The target was a DUF3102 domain-containing protein from an unclassified Mesorhizobium.

Target sequence: MSDPLATLLSDLESARARKPSDDIENLPRAVVLEAVDAVHRYLLNIGVEDRLRAPLLHLIGAMQDLEQGRKNPMLAPGPYTETGQVSRQLDVAEYAMAAAAVTIMAQQPGVSTEKALSDIARAIGTETKVLREFRKNIGKGRANKDAIREYDEWRTIRRRYKEIPASDFVDIMMDKAKRLQLQKG

Starting binder sequence: MTERERRFREAFNAAVERRFAEAGDPSGGERARIIRFVRVKVEVAVSIEEFADALANGETPERR

All structures and changes in binding described here were predicted by calculation; none was measured.

## Variant 1

The binder changes Glu17→Asp and Lys41→Met were together disfavored by the calculation. Glu17 had no consistent target contact, whereas Lys41, on helix 2, formed a salt bridge with target Glu153 and lay against Trp154. Methionine cannot form that bridge, a plausible cost, but the variant could not be placed reliably and neither change was tested alone.

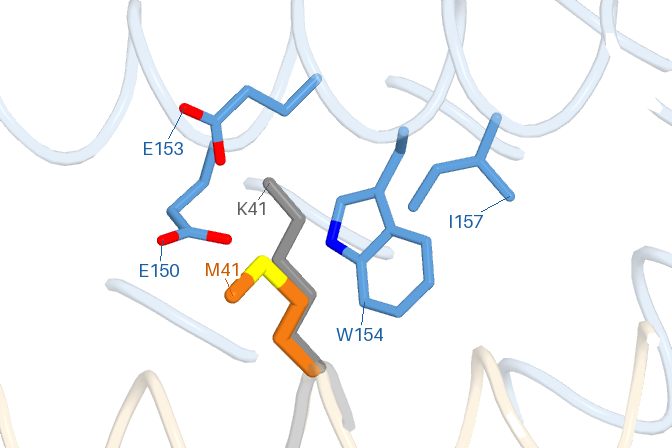
Lys41→Met overlaid on the parent pose, with the old side chain gray, the new one orange, and target Glu150, Glu153, Trp154 and Ile157 blue. Here and below, any dashes link polar atoms that lie close in one sampled model; the description keeps to bonds found in a majority of the models.

## Variant 2

A variant combining Ser47→Gln, Ile48→Tyr and Glu49→Phe was predicted to bind worse. Ser47 and Glu49 had only grazed the target, while Ile48 sat against its hydrophobic Tyr161, Phe169 and Ile172. Tyrosine may have been too bulky there, although no dependable model of the complex emerged to confirm this.

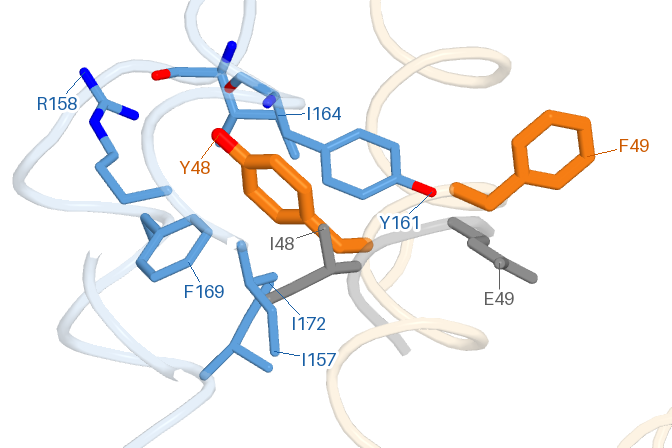
Ile48→Tyr and Glu49→Phe overlaid on the parent pose, near target Tyr161, Phe169 and Ile172.

## Variant 3

Phe51→Asn was predicted to be neutral and was not kept. The ring had covered target Ile164, Asp168 and Ile172; the smaller, polar asparagine only brushed Ile172. The binder shifted, losing some other contacts and gaining new ones, such as Val40 against target Trp154, which may have compensated.

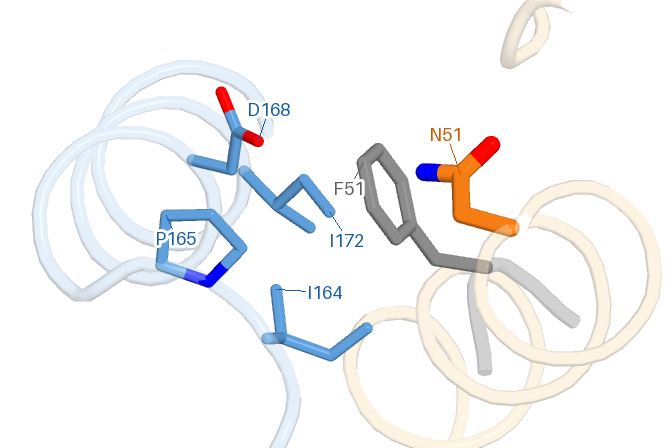
Phe51→Asn beside target Ile164, Pro165, Asp168 and Ile172.

## Variant 4

Together, Ser47→Trp, Glu49→Phe and Arg64→Glu were predicted to be deleterious. Two large rings replaced residues at the margin of the interface, and a negative charge replaced the arginine beside target Asp171. Crowding and repulsion were both possible, but the binder's position was too uncertain to tell.

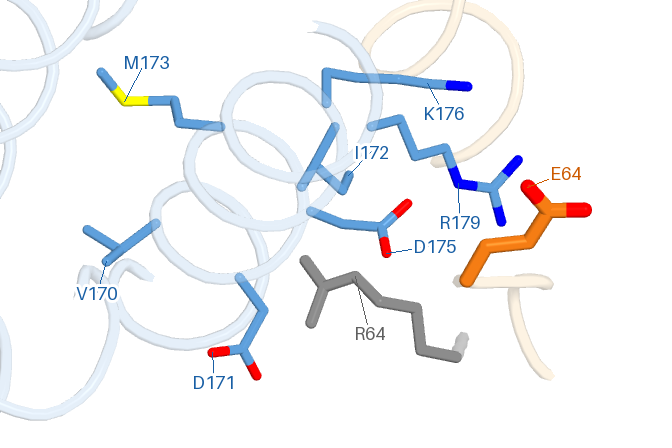
Arg64→Glu overlaid on the parent pose, near target Asp171, Asp175 and Arg179.

## Variant 5

Val44→Tyr was disfavored by the calculation. Valine, midway along helix 2, had nestled against target Trp154, Met173 and Lys176. With tyrosine no convincing binding mode was found, suggesting that this site lacked room for a large ring.

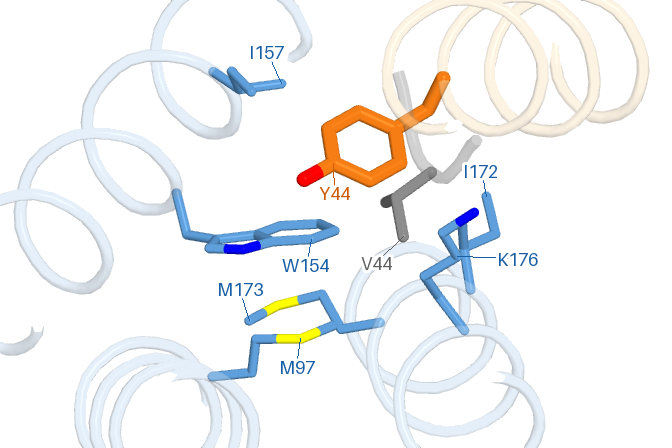
Val44→Tyr among target Met97, Trp154, Met173 and Lys176.

## Variant 6

Arg64→Phe, at the binder's C terminus, left predicted binding about the same and was not adopted. The pose shifted, and contact with target Asp171 gave way to a glancing touch on Asp175. The terminal arginine apparently contributed little in this background.

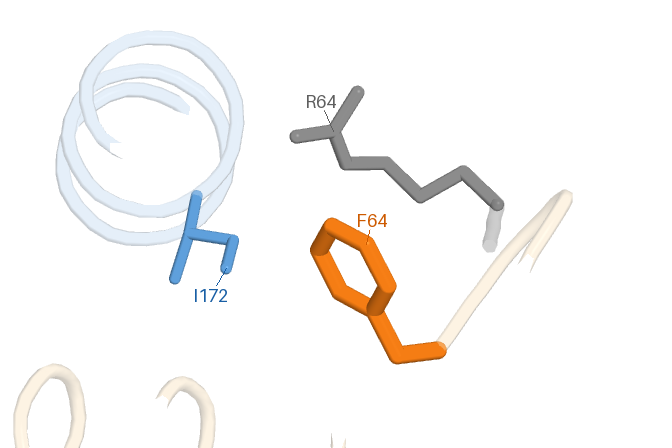
Arg64→Phe near target Ile172, with the parent overlaid on the new pose.

## Variant 7

Phe37→Asn was predicted to be neutral, so the starting binder remained the parent sequence. Phenylalanine had rested on target Ala93; in a shifted pose, asparagine skimmed Ala93 and Glu150. An aromatic ring thus seemed dispensable at this point on helix 2.

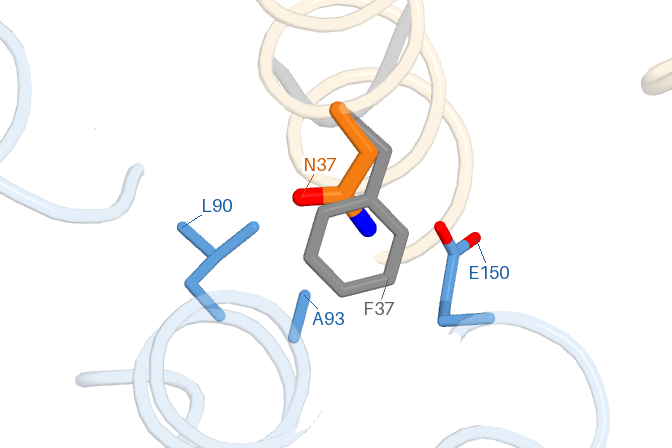
Phe37→Asn near target Leu90, Ala93 and Glu150, with the parent overlaid on the new pose.

## Variant 8

The Glu43→Asp variant was predicted to bind better and became the parent sequence. Both acidic side chains lay against target Lys176 and formed a salt bridge with it. Shortening the side chain by one methylene group came with a shift in pose, but the contacts did not explain the gain.

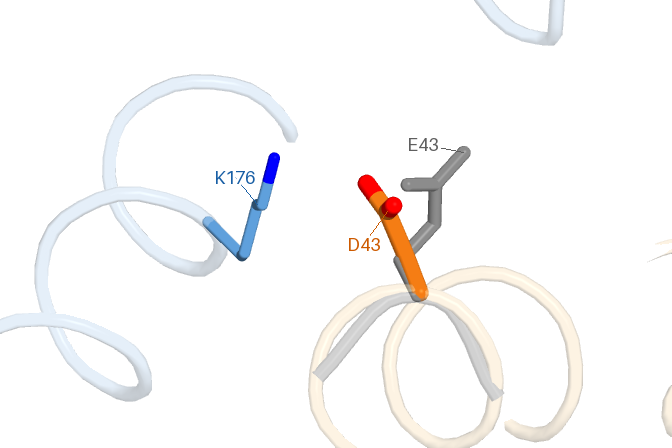
Glu43→Asp beside target Lys176, with the parent overlaid on the new pose.

## Variant 9

Phe12→Ile, on helix 1, was predicted to be deleterious. Neither residue touched the target consistently, so the effect was probably indirect, perhaps through the packing of the binder's own helices. As the pose moved, binder Ala52 and Leu55 lost contact with target Tyr161 and Glu163, respectively, although binder Glu49 gained contact with Tyr161.

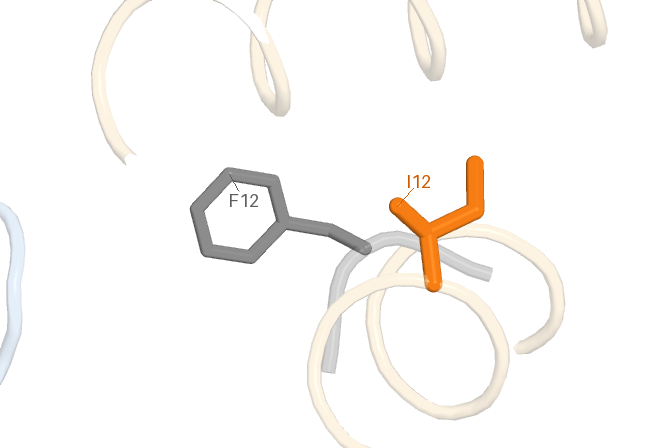
Phe12→Ile with the parent overlaid on the new pose and no target residue close enough to draw.

## Variant 10

Lys41→Arg was favored by the calculation and carried forward. In the parent sequence, lysine bridged to target Glu150 and Glu153 and touched Trp154. Arginine kept the Glu150 bridge and packed along Glu150, Glu153, Trp154 and Ile157. Its broad guanidinium group probably suited this acidic and hydrophobic patch by adding surface while preserving charge. Binder Arg18 and Arg19 also gained salt bridges, to target Glu153 and Asp146, respectively.

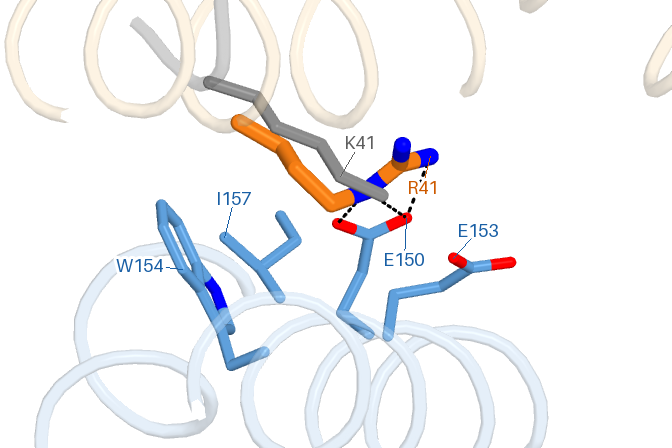
Lys41→Arg against target Glu150, Glu153, Trp154 and Ile157.

## Variant 11

Phe37→Ile with the reversion Asp43→Glu was predicted to be beneficial, and both entered the parent sequence. Isoleucine retained the ring's contacts with target Ala93, Asp146 and Glu150 but not Val92, while Glu43 still paired with target Lys176. In the shifted pose, binder Arg36 moved away from the like-charged target Lys184 but lost a bridge to Asp91. These mostly lost contacts gave no clear explanation, and neither change could be credited alone.

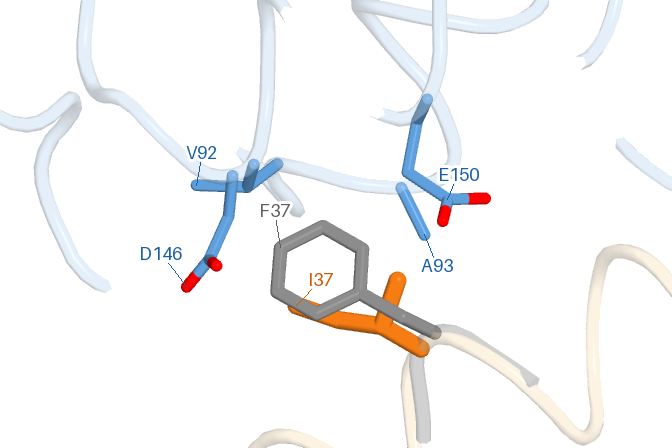
Phe37→Ile beside target Val92, Ala93, Asp146 and Glu150.

## Variant 12

With Val40→Asp, Val44→Ile and Glu49→Met, the binder was predicted to bind better, and all three changes were kept. Position 40 lost its contacts with target Ala93 and Leu180, and position 49 still only grazed target Tyr161. Ile44 kept target Trp154 and Ile172 and exchanged Met173 and Lys176 for Met97. Its extra carbon may have filled this hydrophobic site better, but the changes were not separated. The pose also shifted, restoring the bridge from binder Arg36 to target Asp91.

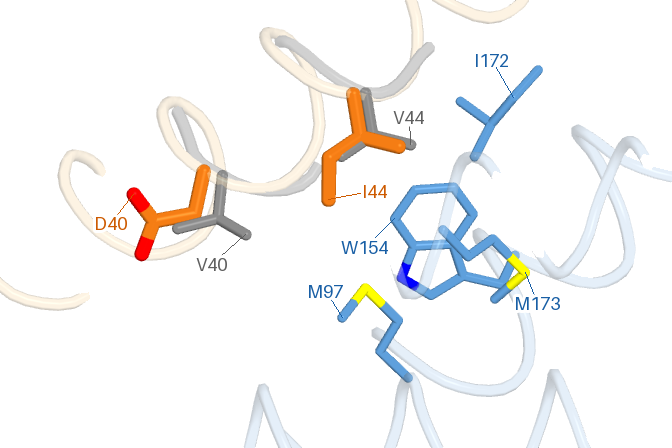
Val44→Ile and Val40→Asp with target Met97, Trp154, Ile172 and Met173, the parent overlaid on the new pose.

## Variant 13

The pair Phe20→Leu and Phe51→Asp was strongly disfavored by the calculation. Phe20 had leaned on target Arg41, and Phe51 on target Ile164, Asp168 and Ile172; the variant had no reliable pose. Since asparagine had been tolerated at position 51 in an earlier background, repulsion from target Asp168 or loss of the Phe20 ring may have mattered more than loss of the Phe51 ring.

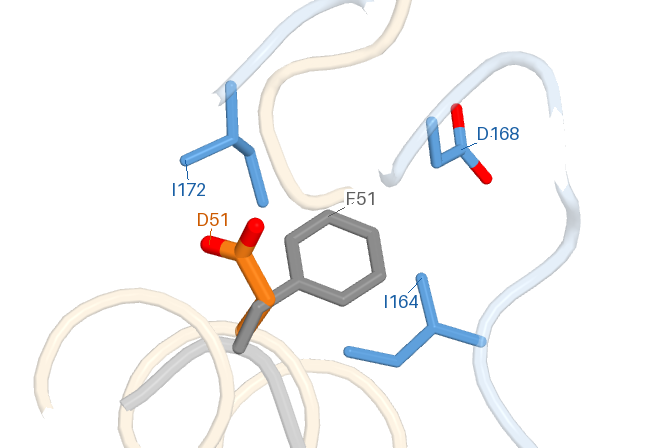
Phe51→Asp overlaid on the parent pose, near target Ile164, Asp168 and Ile172.

## Variant 14

The Phe12→Val variant was predicted to bind far worse. In this parent sequence, Phe12 reached target Leu44; the shorter valine made no lasting contact, and the pose shifted. Isoleucine had been disfavored even without that contact to lose, so the ring may also have supported the binder's own structure.

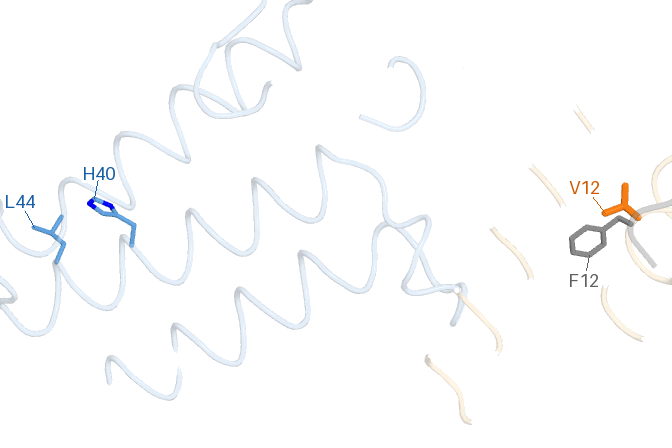
Phe12→Val near target His40 and Leu44.

## Variant 15

Arg9→Leu with Ile48→Leu was predicted to be strongly deleterious. Arg9 had skimmed target Leu44 and Gly47, whereas Leu9 met target Ile24 in an altered pose. Leu48 kept isoleucine's three partners and added target Ile164. The cost may have arisen elsewhere: binder Arg41 and Ile44 lost packing against target Glu150 and Met97, and binder Glu30 and Arg64 approached like charges at target Asp146 and Arg179.

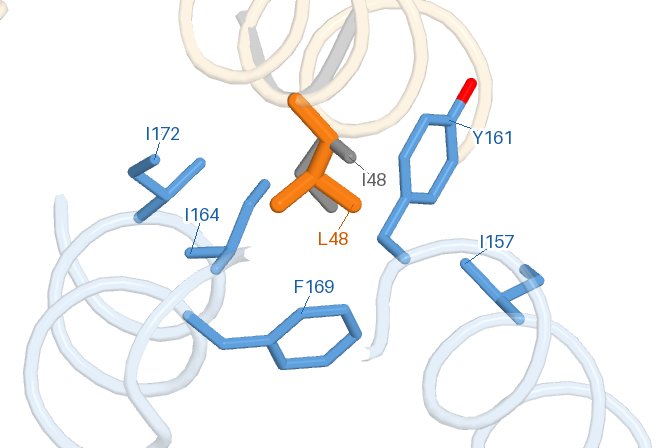
Ile48→Leu among target Tyr161, Ile164, Phe169 and Ile172, with the parent overlaid on the new pose.

## Variant 16

Glu5→Val, early in helix 1, was disfavored by the calculation. Neither residue made a persistent target contact. The pose moved and binder Ile44 gained contact with target Lys176, which did not account for the result.

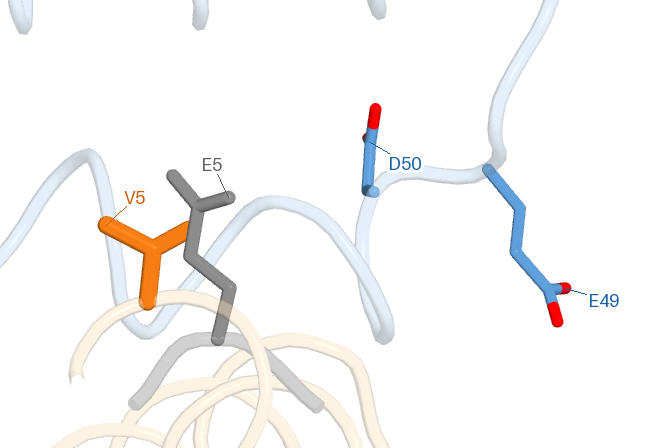
Glu5→Val with target Glu49 and Asp50.

## The resulting binder

Variant 12 was the best overall and was predicted to bind far better than the starting binder. It carried Phe37→Ile, Val40→Asp, Lys41→Arg, Val44→Ile and Glu49→Met.

Final sequence: MTERERRFREAFNAAVERRFAEAGDPSGGERARIIRIVRDRVEIAVSIMEFADALANGETPERR

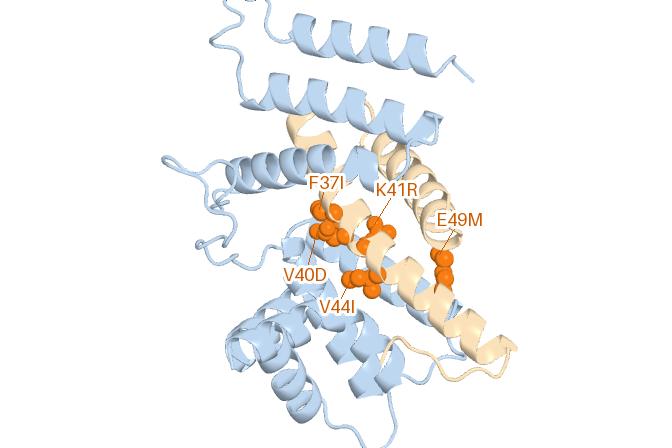
The final complex, with the target pale blue, the binder pale orange and side chains that differ from the start as orange spheres.

Against this target, the predictions favored a hydrophobic stripe along binder helix 2. Medium-sized branched side chains formed its center, with Ile44 against target Met97, Trp154 and Ile172, and Ile48 against target Tyr161, Phe169 and Ile172. Binder Ile37 and Phe51 extended the stripe at more tolerant positions, and binder Ala52 and Leu55 covered target Ile164.

Positive charge suited the target's acidic Asp146, Glu150 and Glu153, most clearly arginine at binder position 41, accompanied by Arg19 and Arg33. On helix 1, the predictions favored keeping Phe12 against target Leu44 and, less certainly, Phe20 against target Arg41.

The calculation disfavored tyrosine at binder position 44, isoleucine or valine at 12, and valine at 5. Methionine at 41, tyrosine or leucine at 48, and aspartate at 51 also warrant caution, although each was disfavored only alongside other changes.